User: A glutamine flanked by isoleucines sits in a strand near the C-terminus of my target, the bacterial UPF0235 protein A3G31_00635.

Target: MQKTLLKIKVTPRSSKNEVKELSDGVLRIRLTSPPTEGKANEHLVKFLAEIFNIKKSDIRIVSGFKSREKLVEISAKSIQIPTIKKV

Starting nanobody, numbered sequentially: QVQLVESGGGLVQAGGSLRLSCAASGSRFRDIVMGWYRQAPGKERELVAAISSGGRTYYADSVKGRFTISRDNAKNTVYLQMNSLKPEDTAVYYCNFDVVIITGSGVLLEGYWGKGTPVTVSS

Backbone model:
Amino acid sequence: MQKTLLKIKVTPRSSKNEVKELSDGVLRIRLTSPPTEGKANEHLVKFLAEIFNIKKSDIRIVSGFKSREKLVEISAKSIQIPTIKKV
Amino acid sequence: QVQLVESGGGLVQAGGSLRLSCAASGSRFRDIVMGWYRQAPGKERELVAAISSGGRTYYADSVKGRFTISRDNAKNTVYLQMNSLKPEDTAVYYCNFDVVIITGSGVLLEGYWGKGTPVTVSS
């Protein structure tokens, strides 16, 4: 089973869920959820499953549970993120 | 083309130490999160340690305090120092890293794996 490690930075309390950008190896994501306990993490996993078109069970946060910067393990051969303009 | 070469495995007595190395080529594509996984016979491959380009580390609970991950960014090499080895650390150890590929239509993330280096810890 292929696995991919991804560095993610979450901005909570945003007006919508969106992929903001990918720069310096960090995928920056805005979420509407508040930053409390496990709700942001649950919301992040749900959002990632949706945008990557994979199951929530294929996504595991391995570090940064209480941090806006997280390491996430994805059990997929590869993933494609919709077009993001890189400046 | 991305290639990973692991080295440093072998047979060691319990309580001993080994140092694993993983060298990556083709590093133009990236800001790499690099990790070590292991797989014992009949078990799922598990993440042992990871290190980001910014130096953030992760360790599985079973290895905290005994294993240290480090990286040499100039050489695109990650190291796993394994101390106080136990028989339950016996596994094939694999290094892993991601490649970011920018295409005209989007961004593709692919994970790459080495062939693995076997580690056997005898009692």
């Amino acid at each position: 089973m292929q696995k991919t490690l991804l560095k993610i930075k979450v901005t909570p309390r945003s007006s919508k869920n969106e992929v903001k950008e990918l720069s310096d190896g960090v995928l920056r994501i805005r979420l509407t959820s508040p930053p409390t306990e496990g709700k942001a993490n649950e919301h992040l996993v749900k959002f990632l499953a949706e945008i990557f078109n994979i199951k929530k069970s294929d996504i595991r946060i391995v570090s940064g549970f209480k941090s806006r910067e997280k390491l996430v393990e994805i059990s997929a051969k590869s993933i494609q993120i919709p077009t993001i303009k890189k400046v | 083309q991305v290639q990973l070469v692991e080295s440093g495995g072998g047979l060691v007595q319990a309580g001993g130490s080994l140092r694993l190395s993983c060298a990556a080529s083709g590093s133009r594509f990236r800001d790499i999160v690099m990790g070590w996984y292991r797989q014992a016979p009949g078990k799922e491959r598990e993440l042992v340690a990871a290190i980001s380009s910014g130096g953030r580390t992760y360790y599985a609970d079973s290895v905290k305090g005994r294993f240290t991950i480090s990286r040499d960014n100039a050489k695109n090499t990650v190291y796993l120092q394994m101390n106080s080895l136990k028989p339950e650390d016996t596994a094939v150890y694999y290094c892993n890293f991601d490649v970011v590929i920018i295409t005209g239509s989007g961004v593709l993330l692919e994970g790459y794996w080495g062939k693995g280096t076997p580690v056997t810890v005898s009692s």

How should I read each mutant?

Model: Compare it with the best design so far, which changes only when a mutant improves on it. Structures and binding changes alike come from a prediction model, with no laboratory measurement.

User: What does Val33Asn in CDR1 do, with Asp98Thr and Val107Leu in CDR3?

Model: They give a large predicted gain and are carried forward. The start has no reliable placement, whereas now Asn33 and Thr98 hydrogen-bond to the backbone of target Leu5. Leu107 rests against target Leu22 and Ile84 and pairs backbones with Ile81, as neighbouring strands do.

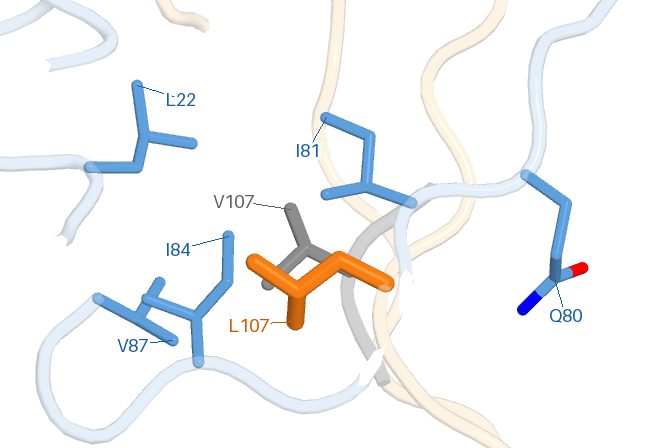
Val107Leu near target Leu22, Ile81 and Ile84, with the old side chain gray, the new orange and target residues blue. In every panel, a dashed line is a polar contact in that particular model; the description keeps to bonds found in a majority of the models.

User: And Gly54Ile in CDR2, with Leu108His, Leu109Ile and Gly111Arg in CDR3?

Model: Predicted binding is greatly reduced. The nanobody shifts, and positions 54, 109 and 111 lose their backbone bonds to target Asp24, Ile79 and Lys77, respectively. New side-chain contacts apparently cannot replace them.

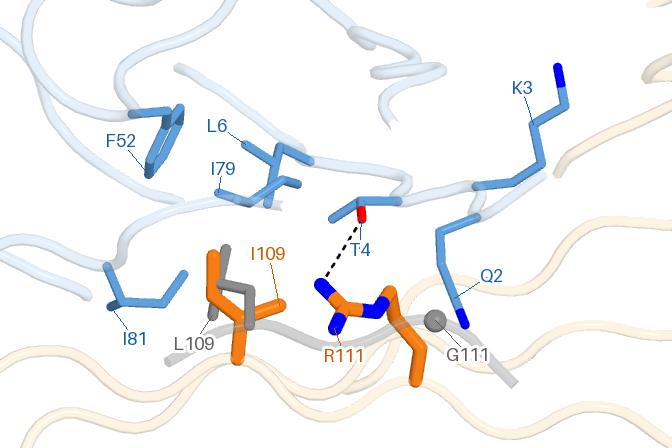
Leu109Ile and Gly111Arg near target Thr4, Phe52 and Ile81.

User: What about Ser52Lys in CDR2 with Thr98Leu?

Model: This is a far poorer predicted binder, with no dependable docking. Leucine lacks a hydroxyl to bond to target Leu5, and lysine adds bulk near target Asp24 and Gly25. Either could be responsible.

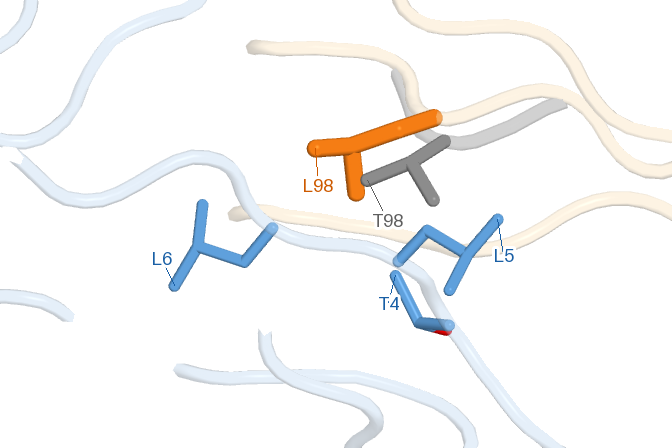
Thr98Leu near target Thr4 and Leu5.

User: Val100Gly, Leu108Phe and Glu110Arg, all in CDR3?

Model: Predicted binding is essentially unchanged. Gly100 gives up contact with target Leu22, while Phe108 settles against target Gln80. Position 110 touches target Ser78 with either charge.

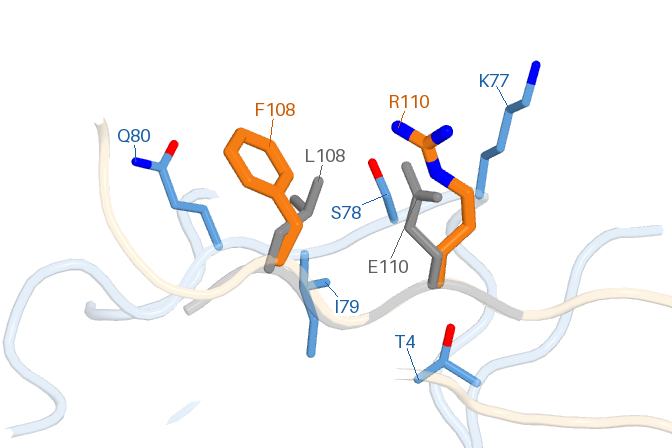
Glu110Arg and Leu108Phe near target Ser78 and Gln80.

User: How do Val100Ile, Gly106Leu and Gly111Glu fare in that loop?

Model: They are predicted to diminish binding sharply, leaving the placement uncertain. Gly111 bonds to target Lys77 through its backbone, so a side chain there may intrude, though both glycines change together.

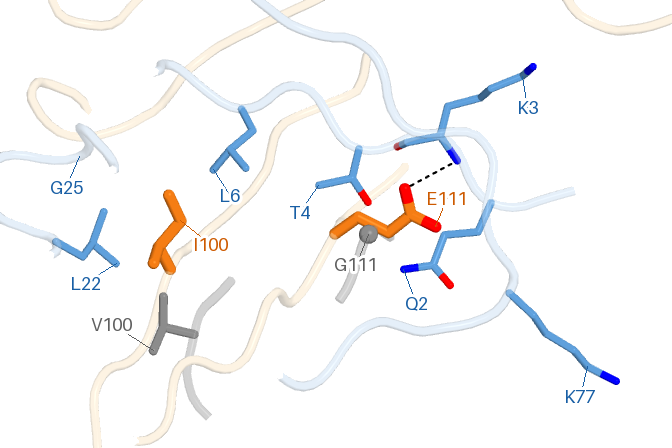
Gly111Glu and Val100Ile near target Lys77 and Leu22.

User: Asn33Ile and Glu110Thr?

Model: Predicted binding is improved, and both are kept. Ile33 gives up a hydrogen bond but offers target Leu5 a nonpolar partner. Thr110 hydrogen-bonds to target Ser78, which the glutamate only touches, and leans on Lys77.

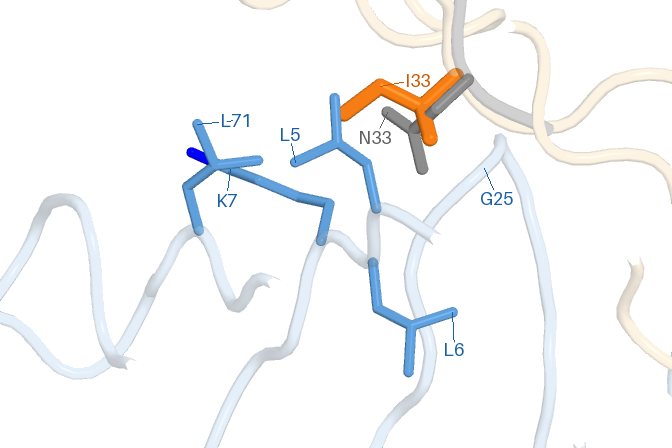
Asn33Ile near target Leu5, Leu6 and Lys7.

User: Thr98Ser, Leu107Tyr and Leu108Arg?

Model: There is no clear predicted change. Serine preserves the hydroxyl and the bond to target Leu5. Tyr107 still meets target Leu22 and Ile81, though not Ile84 or Val87, and position 108 stays peripheral.

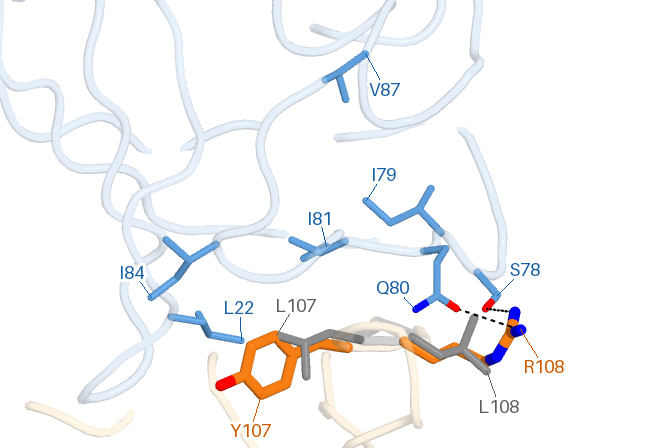
Leu107Tyr and Leu108Arg near target Leu22, Gln80 and Ile81.

User: Ile32Thr in CDR1, with Ser105Asn, Leu107Met and Leu109Arg in CDR3?

Model: The result is a large predicted loss. The nanobody moves, positions 32 and 107 leave target Leu22, and backbone pairing with target Ile79 and Ile81 disappears. Arginine's charge probably suits the nonpolar surroundings of position 109 poorly.

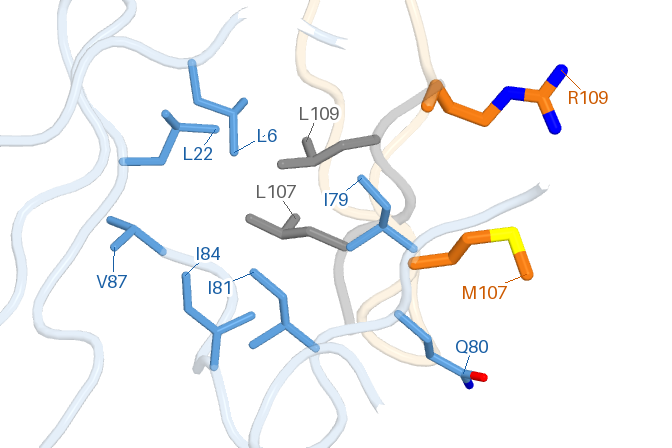
Leu107Met and Leu109Arg near target Leu22, Ile79 and Ile81.

User: Tyr58Val in CDR2 and Thr103His in CDR3?

Model: That mutant is inferior by the score. His103 gains a hydrogen bond to target Gln80, but Val58 reaches only target Leu71, where tyrosine also covers Ser63. The ring's breadth may matter.

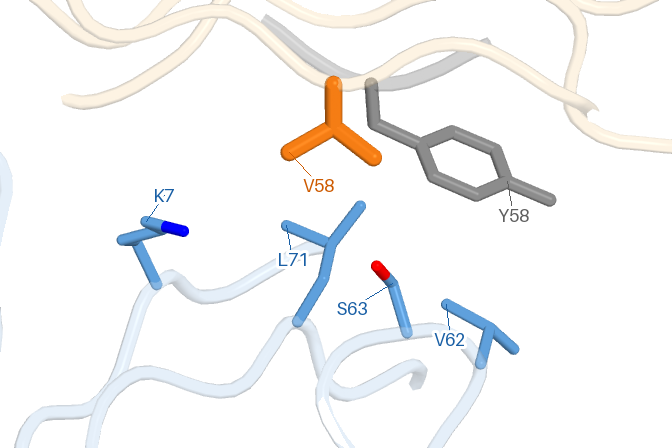
Tyr58Val near target Ser63 and Leu71.

User: Ile32His with Leu107Asn?

Model: Predicted binding is much reduced. Asn107 stays paired with the backbone of target Ile81, but both polar replacements lose target Leu22, suggesting that this leucine needs cover.

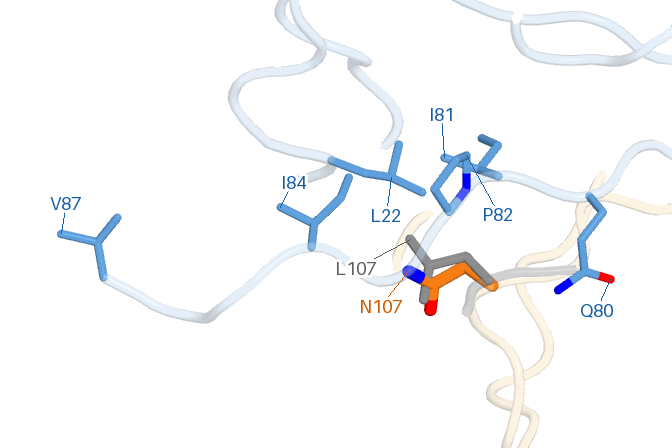
Leu107Asn near target Leu22, Ile81 and Ile84.

User: Asn96Ser, Gly104Gln, Gly106Pro and Gly111Val in CDR3?

Model: They make a poorer predicted binder. The shorter Ser96 misses the backbone of target Lys3, and Pro106 loses the bond to target Thr83. Val111 holds target Lys77 but no longer bonds to Thr4.

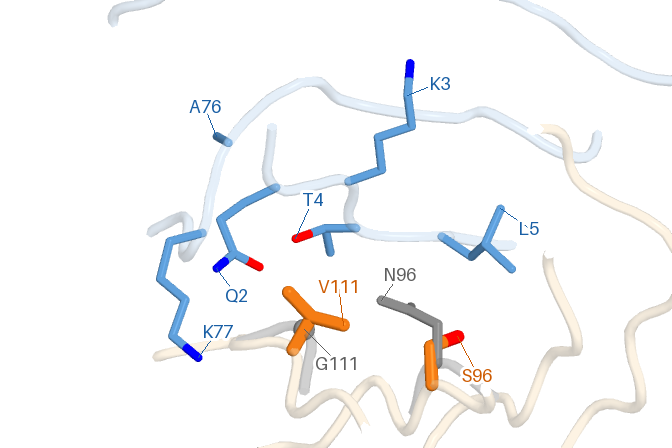
Gly111Val and Asn96Ser near target Lys3, Thr4 and Lys77.

User: Asn96Glu, Thr98Asn and Ser105His?

Model: These bring a predicted loss. Asn98 still bonds to target Leu5, but His105 loses the bond to target Gln80. Glu96 loses the one to target Lys3's backbone, perhaps because it lacks asparagine's amide donor.

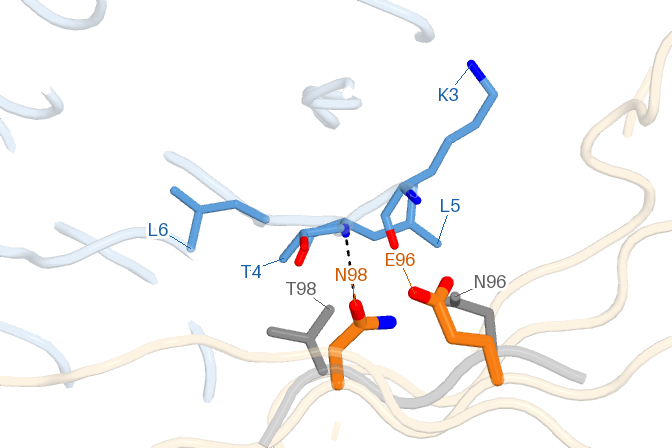
Thr98Asn and Asn96Glu near target Lys3 and Leu5.

User: Arg56Ser in CDR2, with Ile101Gly, Ser105Tyr and Leu107Tyr in CDR3?

Model: This is a better predicted binder and becomes the best design so far. Position 56 trades a salt bridge with target Glu69 for a hydrogen bond to Lys7. Tyr105 pairs backbones with target Thr83, seemingly extending the strand pairing. Tyr107 retains target Leu22 and Ile81, while position 101 makes no lasting contact before or after.

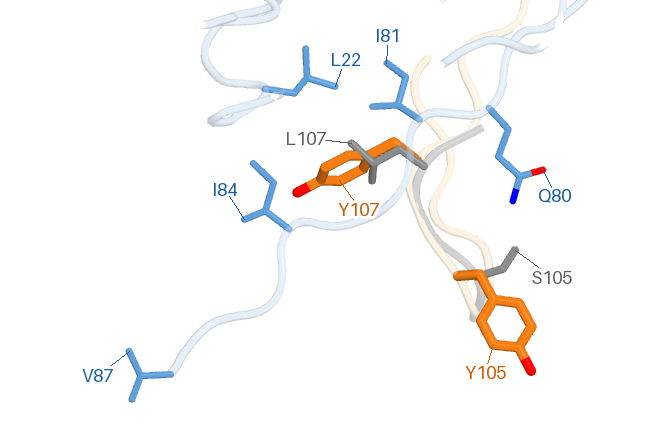
Leu107Tyr and Ser105Tyr near target Leu22, Gln80 and Ile81.

User: Asp31Phe in CDR1, with Ser56Arg, Tyr107Asn and Leu109Ala?

Model: Predicted binding stays about level. Phe31, like the aspartate, stays clear of the target, and Arg56 regains target Glu69 but nears the positive Lys7. Asn107 touches target Leu22 this time, and Ala109 keeps its backbone bond to target Ile79.

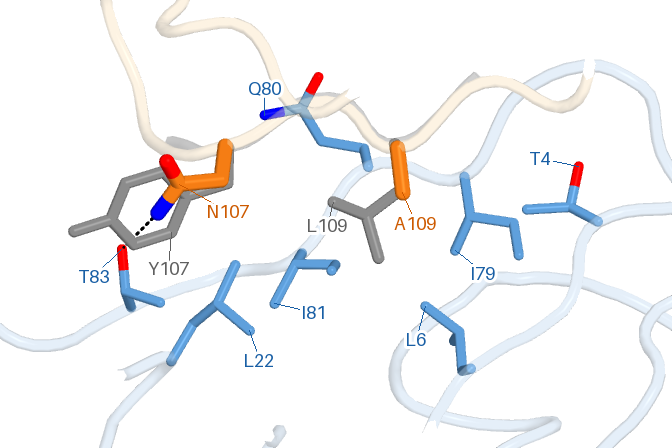
Leu109Ala and Tyr107Asn near target Leu22, Ile79 and Ile81.

User: Val100Ile with Leu109Ala?

Model: Again, predicted binding holds steady. Ile100 meets target Leu22 as valine does. Ala109 sheds packing against target Leu6, Ile79 and Ile81 yet stays paired with Ile79, so its backbone seems to be the important part.

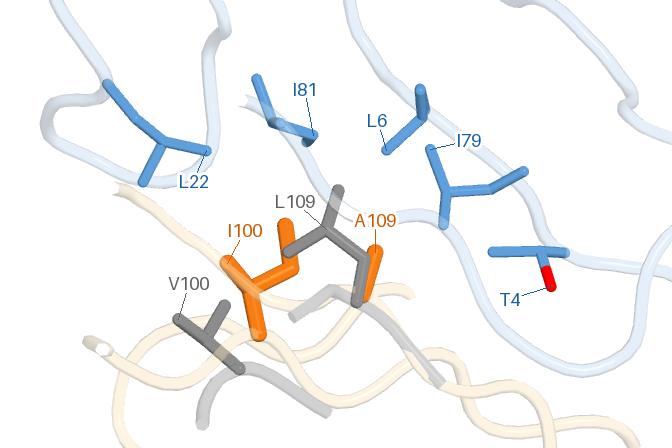
Leu109Ala and Val100Ile near target Leu6, Leu22 and Ile79.

User: Tyr107Leu, Leu109Trp and Gly111Tyr?

Model: The mutant is far inferior by the score and has no reliable placement. Leu107 is tolerated in earlier designs, so the likelier cause is ring bulk at 109 or 111, where the loop lies against target Ile79 and Lys77.

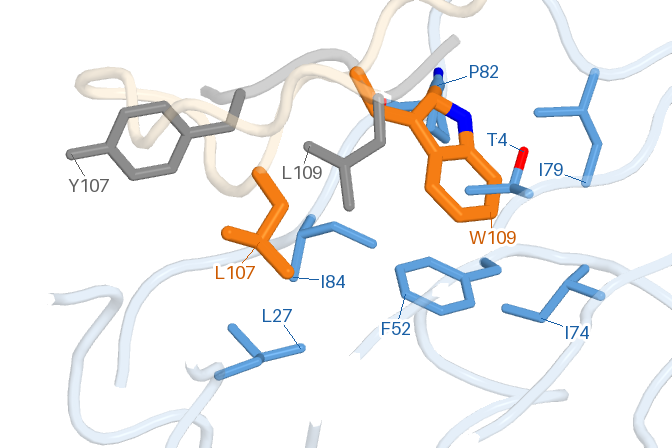
Leu109Trp and Tyr107Leu near target Phe52, Ile79 and Ile84.

User: Tyr58Gly, Thr103Val, Leu109Tyr and Gly111Leu?

Model: Predicted binding is heavily reduced, with no trustworthy docking. The mutations remove the ring on target Val62, Ser63 and Leu71 and a hydroxyl near target Gln80, and may crowd the paired strand. None can be singled out.

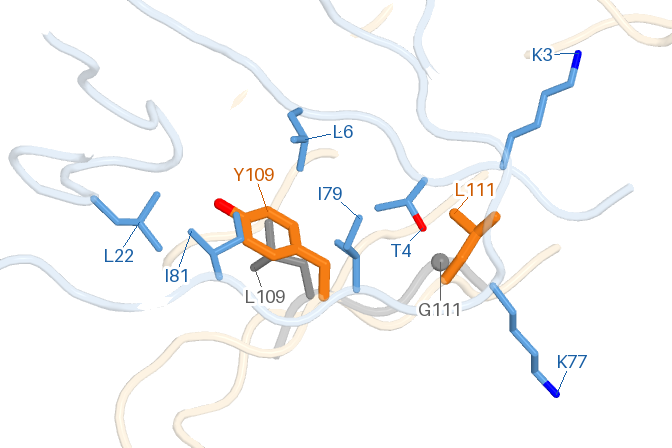
Leu109Tyr and Gly111Leu near target Lys77, Ile79 and Ile81.

User: Thr98Asp, Val100Leu, Tyr105Ile and Leu108Val?

Model: They cause a large predicted loss that the contacts explain poorly. Positions 98, 100 and 105 keep their partners, while Val108 loosens from target Ser78 and Gln80. Asp98, also present in the start, may put an unwelcome charge beside the backbone of target Leu5.

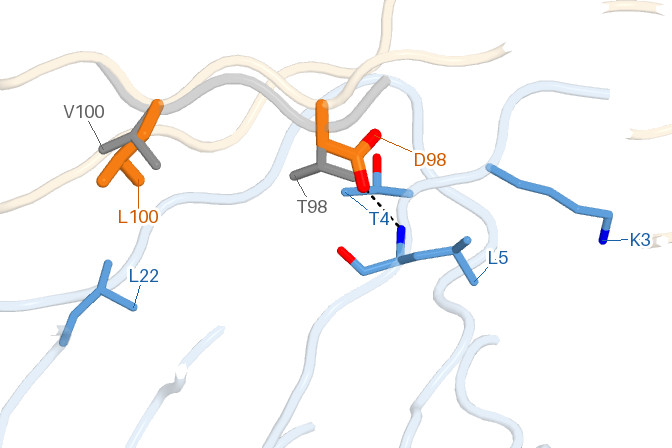
Thr98Asp and Val100Leu near target Thr4, Leu5 and Leu22.

User: Thr98Ser, Thr103Ser, Leu108Arg and Leu109Ala?

Model: Predicted binding is about the same. The serines maintain bonds to target Leu5 and Gln80, and Ala109 stays paired with target Ile79. Arg108 replaces packing on target Ser78 and Gln80 with hydrogen bonds.

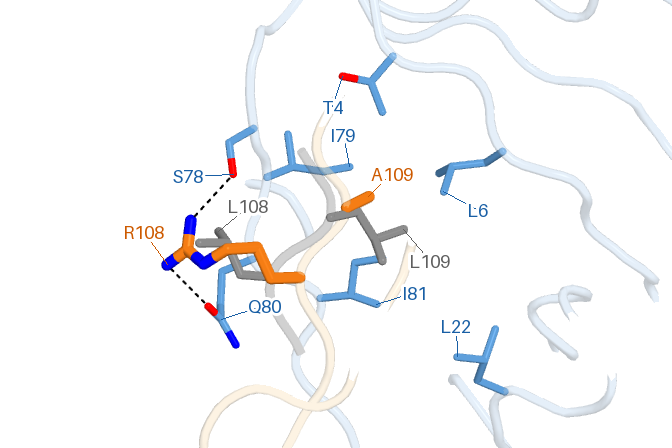
Leu109Ala and Leu108Arg near target Ser78, Ile79 and Gln80.

User: Which design is best overall?

Model: The one carrying Val33Ile, Arg56Ser, Asp98Thr, Ile101Gly, Ser105Tyr, Val107Tyr and Glu110Thr. It is a far better predicted binder than the start, with a confidently modelled interface.

Final design: QVQLVESGGGLVQAGGSLRLSCAASGSRFRDIIMGWYRQAPGKERELVAAISSGGSTYYADSVKGRFTISRDNAKNTVYLQMNSLKPEDTAVYYCNFTVVGITGYGYLLTGYWGKGTPVTVSS

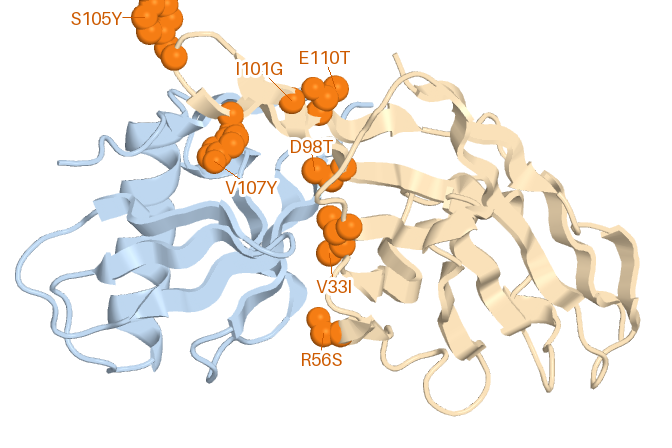
The final complex, with the target pale blue, the nanobody pale orange and side chains that differ from the start as orange spheres.

User: What does this target want from a binder?

Model: The predictions favor a CDR3 that lies alongside the target like an extra strand, with positions 105, 107, 109 and 111 pairing backbones with target Thr83, Ile81, Ile79 and Lys77. Leucine or alanine suits 109 and glycine suits 111. Leucine or tyrosine at 107 covers target Leu22, while 108 tolerates varied side chains.

Along the target's first strand, they favor Asn96 and a small hydroxyl side chain at 98 for bonding to the backbone, with Ile33 against target Leu5. They also favor keeping Ile32, Tyr58 and Thr110.

They disfavor rings or charge at 109, any side chain at 111, polar residues at 32 and aspartate at 98. Because every mutant combines mutations, these preferences remain inferences.